# Mutating a nanobody against a Bradyrhizobium phasin

The surface this nanobody covers is almost entirely helical, with aromatic and aliphatic side chains set among polar and charged ones. It belongs to the target, a phasin family protein from Bradyrhizobium, and the sequence shown may be only one domain of it.

Target sequence: MKNQMVEVPRDVRELVAKTIDQTEKAFSFFFQQASLALPPSGDLALSFAEQNVATALEYARKLTAAHDMQEVVALQGDFLRKQIEHASKFMREFTPKP

Starting nanobody: QVQLVESGGGLVQAGGSLRLSCAASGSILAQNARGWYRQAPGKQRELVAAISVFGIIIYGDFVKGRFTISRGNAKNTVYLQMNSLSVEDTAVYYCAANAYMYSRSDPDYWGQGTQVTVSS

Here is the predicted structure of the unmutated complex.
Amino acid sequence: MKNQMVEVPRDVRELVAKTIDQTEKAFSFFFQQASLALPPSGDLALSFAEQNVATALEYARKLTAAHDMQEVVALQGDFLRKQIEHASKFMREFTPKP
Amino acid sequence: QVQLVESGGGLVQAGGSLRLSCAASGSILAQNARGWYRQAPGKQRELVAAISVFGIIIYGDFVKGRFTISRGNAKNTVYLQMNSLSVEDTAVYYCAANAYMYSRSDPDYWGQGTQVTVSS
């Protein structure tokens, strides 16, 4: 008996992908409205939020297409690396300028 | 590793138009915000236009409605439509990624640049 992750049925994968697409559209509307409502001083925080949401949605899409645990572990590592990069860049921009 | 390849530059008469293209390849970061910057001889690189992952657009003040940034259907390509060009627009134009994410910071990735020369 082989150890394998149970494959997600194609219909379920497609439904989840469609849900992710609809979520992306909702965030697009939200961010466009927020951009109009915020003063220029808020653009750093808004950009940081945009990048985090975009990264999370991309990660979710890739997880729905993963076929085994090795793929899942690799995707999780990539996601963590990007979160660290985003946080690091945000912290550098939030630090008082020399 | 992200690679950005610009195309569409060249020589054009004042008042003319050019359309620049930027294709991105590589990692997940290729879906990040993209921007166009330019650098004229003896000047610092300056923002021309940027489009975020979710379609929020900013333009440099000098654009004054003459240029339009857009994202292609495949989302890995962005375009810069440049109209009403003048000699002052002569520069090397660079595609960049992560241009909008941290509006006060430099982009993470740059293309090689494409020359735009506007003759009078």
């Amino acid at each position: 008996m082989k150890n394998q992750m149970v494959e997600v049925p194609r219909d379920v994968r497609e439904l989840v992908a469609k849900t992710i697409d609809q979520t992306e559209k909702a965030f697009s509307f939200f961010f466009q409205q927020a951009s109009l409502a915020l003063p220029p001083s808020g653009d750093l925080a808004l950009s940081f939020a945009e990048q985090n949401v975009a990264t999370a949605l991309e990660y979710a899409r890739k997880l729905t297409a993963a076929h085994d645990m090795q793929e899942v572990v690799a995707l999780q590592g990539d996601f963590l690396r990007k979160q660290i990069e985003h946080a690091s860049k945000f912290m550098r921009e939030f630090t008082p300028k020399p | 590793q992200v690679q950005l390849v610009e195309s569409g530059g060249g020589l054009v008469q004042a008042g003319g138009s050019l359309r620049l293209s930027c294709a991105a390849s590589g990692s997940i970061l290729a879906q990040n915000a993209r921007g166009w910057y330019r650098q004229a001889p003896g000047k610092q690189r300056e923002l021309v236009a940027a489009i975020s992952v979710f379609g929020i657009i900013i333009y440099g003040d000098f654009v004054k409605g003459r240029f339009t940034i857009s994202r292609g259907n495949a989302k890995n390509t962005v375009y810069l439509q440049m109209n009403s060009l003048s000699v002052e627009d002569t520069a090397v134009y660079y595609c960049a990624a992560n241009a909008y994410m941290y509006s006060r910071s430099d982009p993470d990735y740059w293309g090689q640049g494409t020359q735009v020369t506007v003759s009078s």

All structures and binding changes here are computed, with nothing measured in the lab. Each round mutates the reference, meaning the best design so far, and is compared with it. Residues are numbered sequentially along each chain, not by an antibody scheme.

## Round 1: I58K and Y100F

I58K in CDR2 and Y100F in CDR3 give a far better predicted binder than the start, which cannot be placed reliably on the target. The binder's Phe100 now rests against target Leu44, Ser47, Phe48, Lys89 and Phe90, a partly hydrophobic patch that should suit a phenyl ring. Its Lys58 makes no persistent contact. It is tempting to credit the ring, but the mutations arrive together and this round cannot separate them. Both are carried forward.

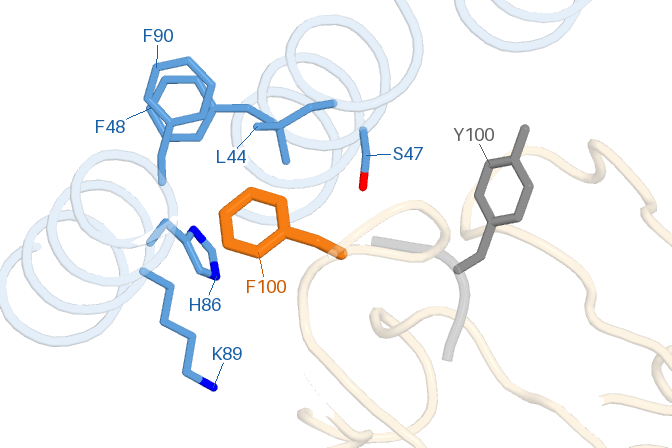
Y100F near target Leu44, Phe48 and Phe90, with the old binder laid onto the new pose, the old side chain gray, the new one orange and target residues blue. Here and below, any dashes link polar atoms that lie close in one sampled model; only those that persist from model to model count as bonds in the text.

## Round 2: Q31R and I56K

Q31R with I56K is predicted to impair binding, and neither is kept. In CDR1, Gln31 hydrogen-bonds to target Glu58, whereas Arg31 finds no lasting partner. In CDR2, Ile56 lies against target Phe31 and Ser35; the lysine leaves Phe31, hydrogen-bonds to Ser35 and forms a salt bridge with Asp43. The binder's Phe54 also loses a backbone hydrogen bond to target Glu50. The new charge pair may not repay the lost contacts.

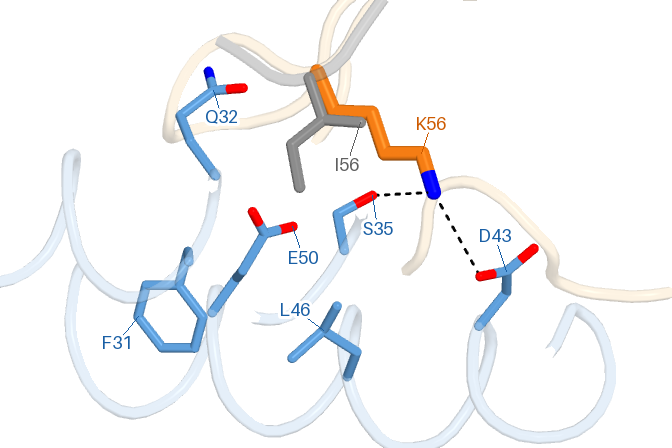
I56K beside target Phe31, Ser35 and Asp43.

## Round 3: Q31F and F100Y

The variant carrying Q31F and F100Y scores about level with the reference, which stays. The binder's Phe31 trades the hydrogen bond to target Glu58 for packing against Ala54 and Lys82. Its Tyr100 retains only target Lys89 from the phenylalanine's patch, while its Phe54 gains target Leu57. Gains and losses may cancel, or both mutations may matter little.

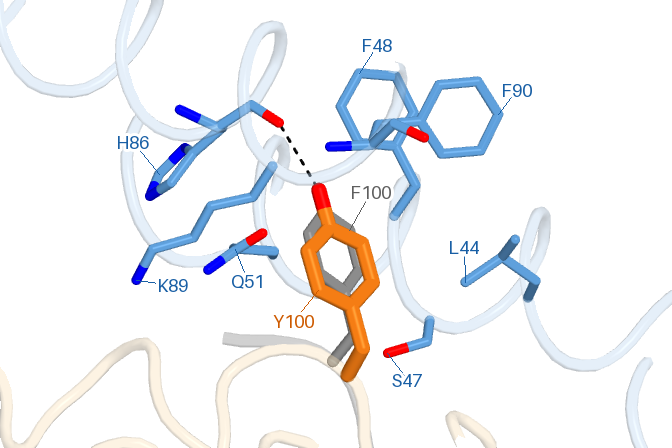
F100Y with target Leu44, Phe48, Lys89 and Phe90.

## Round 4: F100Y and D106G

Pairing F100Y with D106G leaves predicted binding essentially unchanged, and the pair is not adopted. Binder position 106 has no stable contact as either aspartate or glycine. Tyr100 meets target Ser47 and Lys89 but gives up Leu44, Phe48 and Phe90. Tyrosine is thus tolerated in two settings, which suggests that I58K contributes to the gain in round 1, although the contacts do not show how.

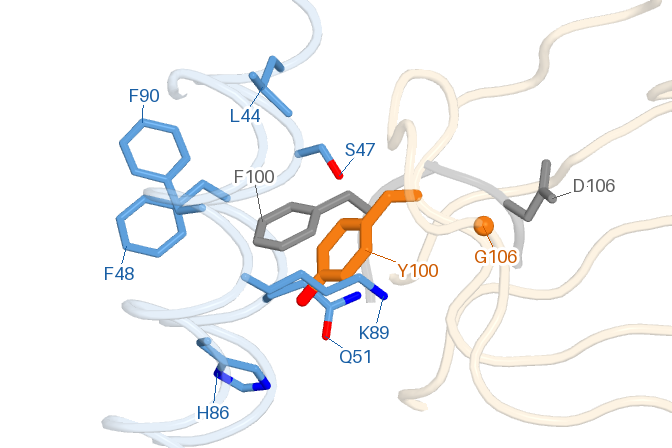
F100Y and D106G, shown with target Ser47, Phe48 and Lys89.

## Round 5: F54D and F100V

F54D and F100V together make a far poorer predicted binder and are discarded. In the reference, Phe54 of CDR2 nestles among target Phe27, Ser28, Phe31, Glu50, Val53 and Ala54, with backbone hydrogen bonds to Ser28, Gln32 and Glu50. The variant has no dependable docked position. Aspartate would bring negative charge into a largely nonpolar site beside a glutamate, and valine would cover less than the ring at binder position 100. Either could be responsible.

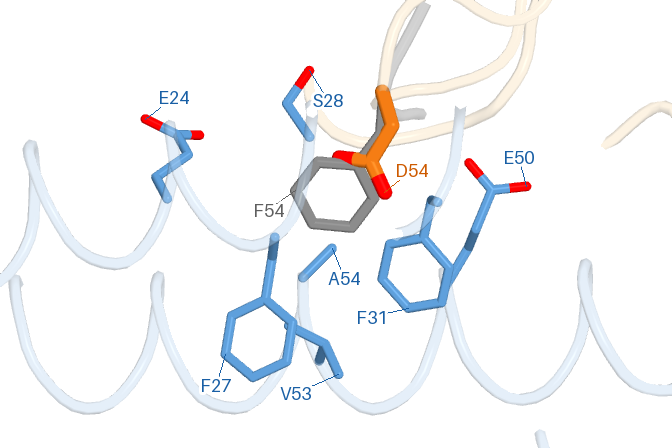
F54D laid onto the earlier design's pose, among target Phe27, Phe31 and Glu50.

## Round 6: Q31E and F54Y

Q31E plus F54Y is expected to leave affinity much as it is, so the reference stands. The binder's Tyr54 stays against target Phe31 and Ala54, loses Phe27 and Val53, and adds a hydrogen bond to Glu24. Its Glu31 forms a salt bridge with target Lys82 in place of the hydrogen bond to Glu58. A second aromatic residue seems acceptable at position 54, at least in this pairing.

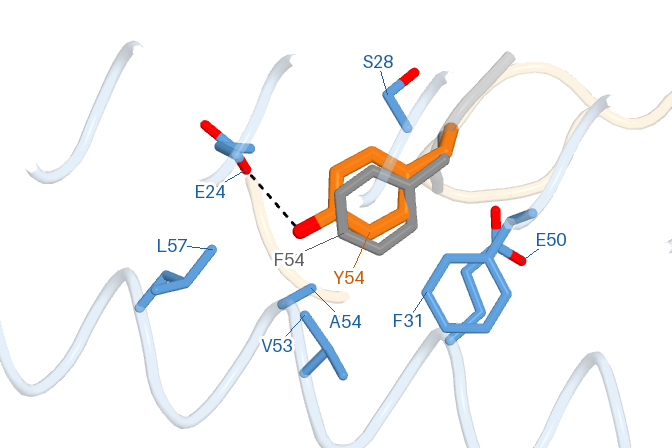
F54Y with target Glu24, Phe31 and Glu50.

## Round 7: A30H and S105G

With A30H and S105G, the design scores above the reference and replaces it. The binder's Ala30 has no regular partner, and His30 only grazes target Glu85. Its Ser105 hydrogen-bonds to target Glu93, which Gly105 merely brushes. These contacts do not explain the gain; a change in loop shape is one possibility.

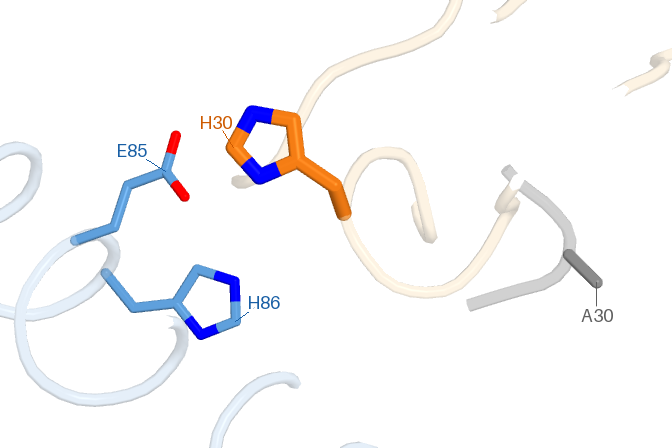
A30H near target Glu85 and His86, with the old binder laid onto the new pose.

## Round 8: I56T and A99Q

I56T and A99Q are expected to reduce affinity and are dropped. The binder's Ile56 spans target Phe31, Ser35 and Leu46; the smaller, polar threonine keeps Ser35 and hydrogen-bonds to Glu50. In CDR3, Gln99 preserves alanine's contact with target Lys89 and adds hydrogen bonds to Gln51 and His86. However, binder Phe54 loses backbone bonds to target Ser28 and Glu50. As in round 2, a polar residue at position 56 may unsettle CDR2.

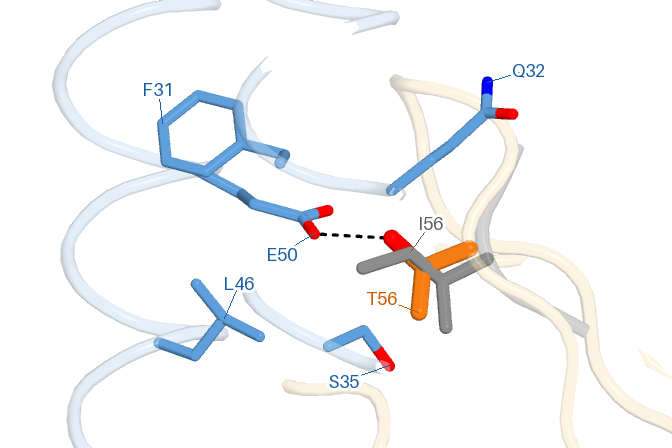
I56T beside target Phe31, Ser35, Leu46 and Glu50.

## Round 9: R104L

R104L alone yields a poorer predicted binder, so arginine stays. Arg104 makes a backbone hydrogen bond with target Glu93, while leucine holds no consistent contact. The bond from binder Asn98 to target Lys89 also disappears, though binder Asp106 gains a backbone bond to that lysine. Arginine plausibly helps hold CDR3 beside an acidic spot that offers leucine little.

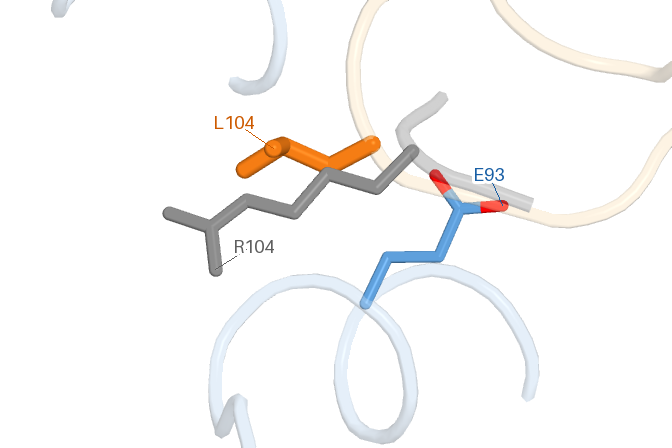
R104L and target Glu93.

## Round 10: F54V and Y102A

Combining F54V with Y102A is predicted to impair binding severely, and both are set aside. The reference's Phe54 fills the site between target Phe27, Phe31 and Leu57, and its Tyr102 leans on target Asp43. With both rings gone, no reliable binding mode emerges. Valine is hydrophobic but may be too short for the site, although Y102A could share the blame.

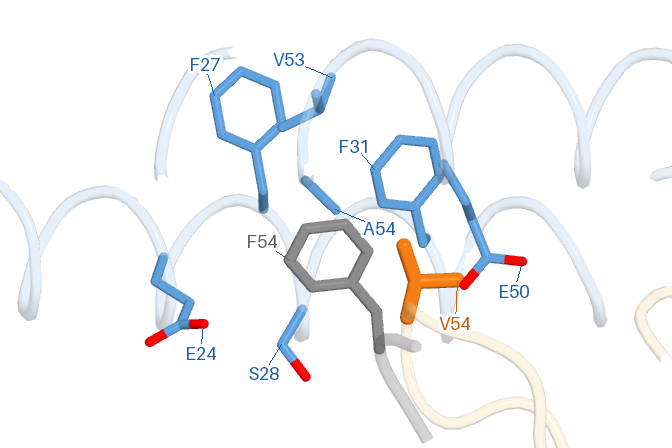
F54V laid onto the earlier design's pose, with target Phe27, Phe31 and Val53.

## Round 11: D108Y

The single mutation D108Y scores far below the reference and is rejected. The binder's Asp108 forms a salt bridge with target Lys89; tyrosine can lie against that lysine but cannot pair with its charge. Binder Asn98 and Ala99 also lose Lys89, and Met101 loses its backbone hydrogen bond to target Ser47. The salt bridge therefore appears to position much of CDR3.

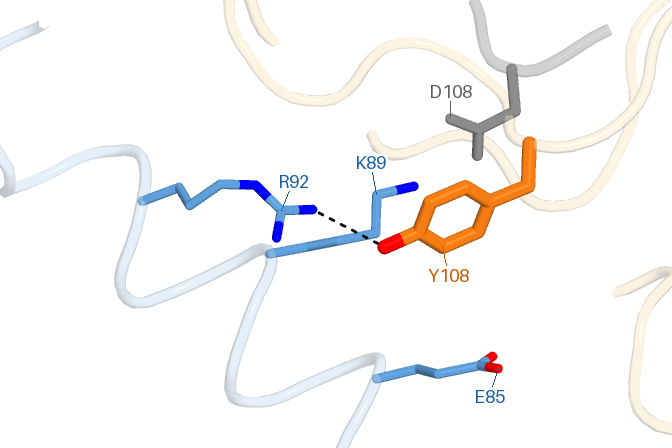
D108Y near target Glu85, Lys89 and Arg92.

## Round 12: S52T and Y102K

A poorer predicted binder results from S52T and Y102K, and the reference is retained. The binder's Thr52 keeps serine's hydrogen bond to target Glu50. Position 102 leaves target Asp43 and, as lysine, forms a salt bridge with Glu93. Meanwhile binder Asn98 and Ala99 let go of target Lys89, and Phe54 loses its backbone bond to target Ser28. The new charge pair may draw CDR3 out of place, though threonine's added bulk could also matter.

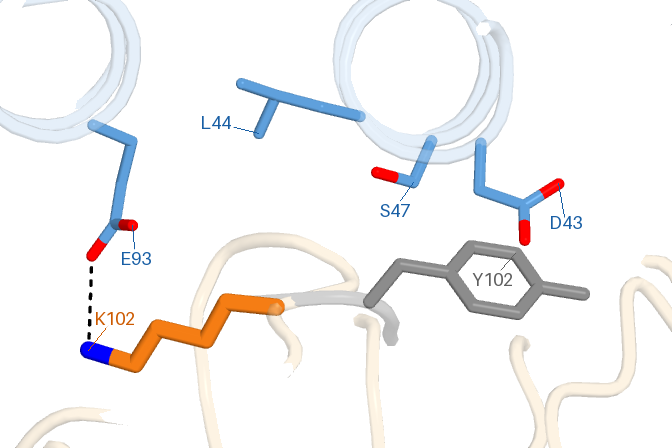
Y102K with target Asp43 and Glu93.

## Round 13: F100H and Y102R

F100H with Y102R is expected to reduce affinity, and neither goes forward. The binder's His100 touches target Lys89 and Glu93 but abandons the hydrophobic Leu44, Phe48 and Phe90. Its Arg102 has nothing to replace tyrosine's contact with target Asp43, and binder Asn98, Ala99 and Met101 lose contacts too. The more polar pair seems to seat the loop less well.

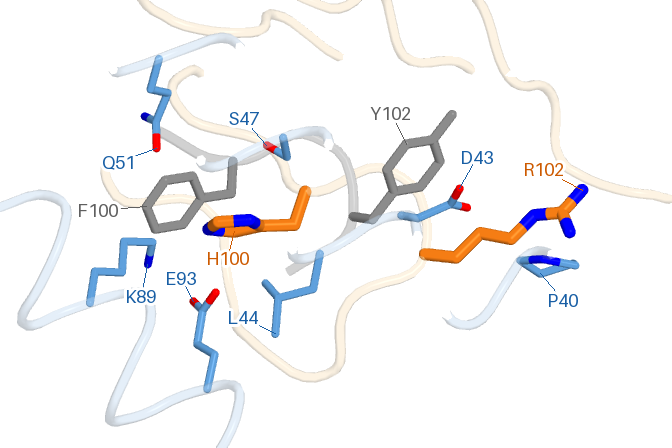
F100H and Y102R, shown with target Asp43, Leu44, Lys89 and Glu93.

## Round 14: R34V

R34V is predicted to improve binding and joins the reference. Neither arginine nor valine at this CDR1 position makes a sustained contact with the target, so the interface offers no direct explanation. A compact hydrophobic residue may better support the nanobody's own structure beneath the loops.

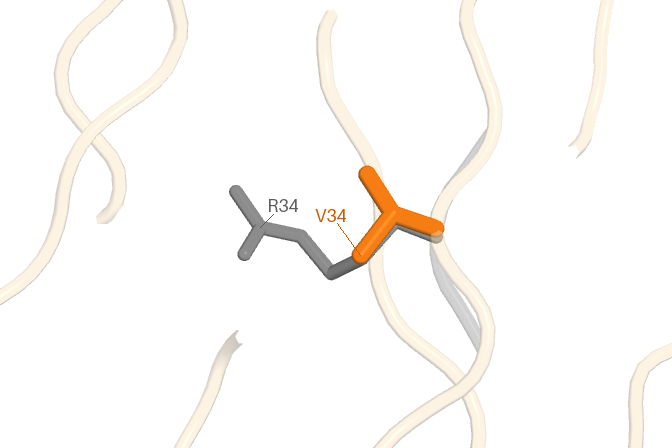
R34V, with no target residue close enough to be drawn.

## Round 15: A33P and M101Y

A33P and M101Y produce a much poorer predicted binder and are left behind. The binder's Pro33 reaches target Gln51, where alanine has no regular contact, but its Gln31 loses a backbone bond to that same residue. Tyr101 forfeits methionine's backbone bond to target Ser47 and only skims Leu44. Although new polar contacts appear elsewhere, proline may distort CDR1, or the bulky ring may displace CDR3.

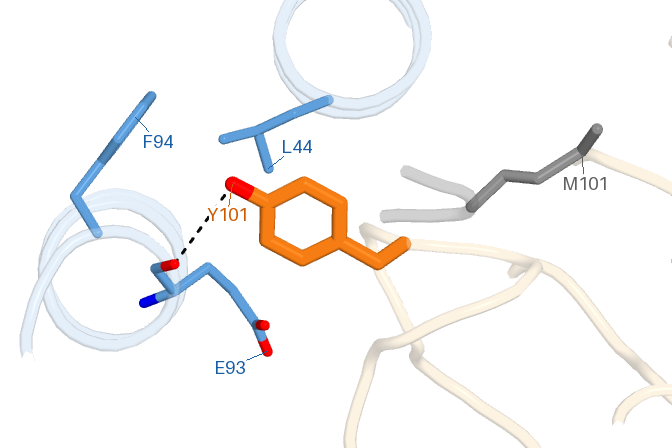
M101Y near target Leu44, Glu93 and Phe94, with the old binder laid onto the new pose.

## Round 16: F54M and D108I

F54M plus D108I is expected to reduce affinity sharply, so the reference holds. The binder's Met54 occupies part of the phenylalanine's site but misses target Glu24, Val53 and Leu57, along with the backbone bond to Gln32. Its Ile108 loses the salt bridge to target Lys89, and other CDR3 contacts lapse. This echoes round 11, but methionine's share of the loss is unknown.

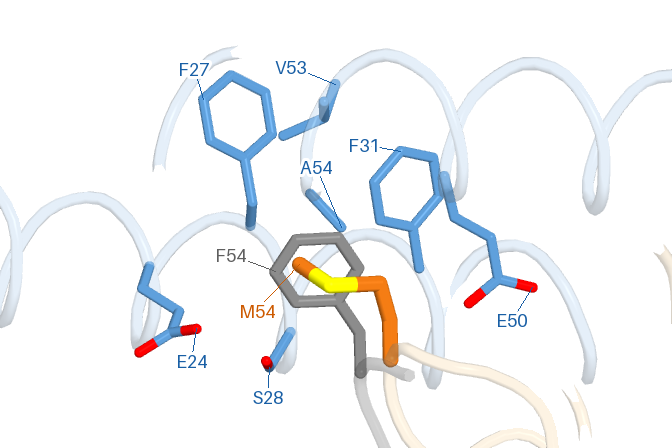
F54M among target Phe27, Phe31, Glu50 and Val53.

## Round 17: F100T and M101D

The design with F100T and M101D scores far below the reference and is not kept. The binder's Thr100 retains target Leu44 and makes a backbone bond to Ser47, but no longer reaches Phe48, Gln51, Lys89 or Phe90. Its Asp101 loses the backbone bond to target Ser47 and sits at the edge of Glu93. Reduced packing and neighboring negative charges are both plausible causes.

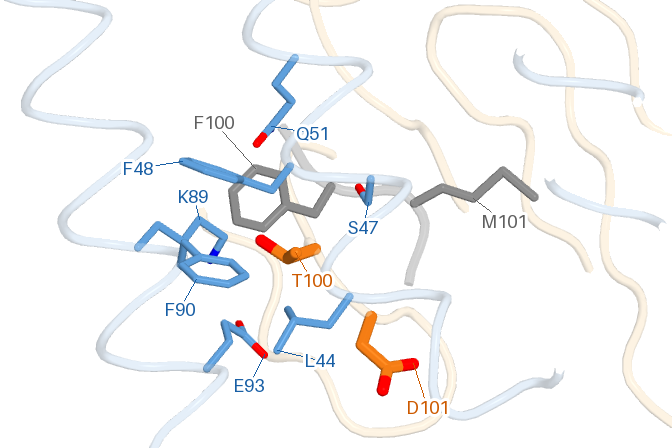
F100T and M101D with target Leu44, Ser47, Phe48 and Glu93.

## The best design

The reference from round 14 ranks highest and is a far better predicted binder than the start, with a confidently modelled interface. It carries A30H, R34V, I58K, Y100F and S105G.

Final nanobody: QVQLVESGGGLVQAGGSLRLSCAASGSILHQNAVGWYRQAPGKQRELVAAISVFGIIKYGDFVKGRFTISRGNAKNTVYLQMNSLSVEDTAVYYCAANAFMYSRGDPDYWGQGTQVTVSS

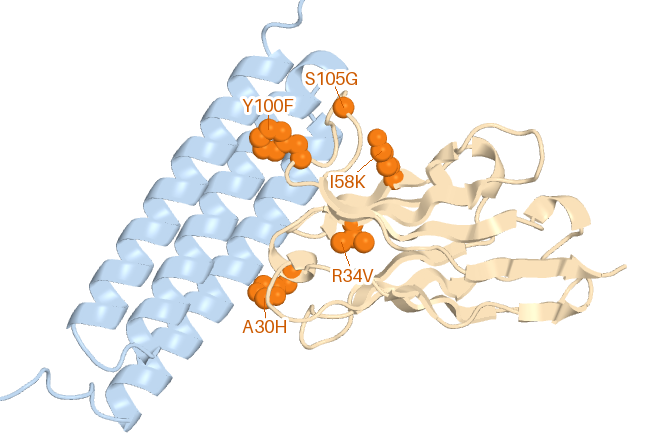
The whole final complex, with the target pale blue, the binder pale orange and the side chains that differ from the start as orange spheres.

## What this target wants from a binder

The predictions favor two aromatic anchors. Binder position 54 fills the site around target Phe27, Phe31 and Val53, and position 100 covers target Leu44, Phe48 and Phe90. Phenylalanine suits both, and tyrosine appears tolerated. Every other replacement tried there scores lower, though always alongside a second mutation. Nearby, the favored designs keep a nonpolar Ile56 against target Phe31 and Leu46, and keep Met101 and Tyr102, which make backbone bonds to target Ser47.

The clearest evidence concerns charge. Single mutations support an acidic Asp108 opposite target Lys89 and, less strongly, Arg104 beside target Glu93. Binder position 31 seems more permissive, accepting glutamate or phenylalanine in the pairs tried. Away from the main contacts, the predictions favor valine over arginine at position 34, while Lys58, His30 and Gly105 come from favorable pairs without being isolated.

The changes to avoid are shrinking the anchors, making position 56 polar, putting a positive charge at 102 and removing the acid at 108. Proline at 33 is also suspect. A new salt bridge or hydrogen bond is no assurance of better predicted binding when the surrounding loop loses its existing contacts.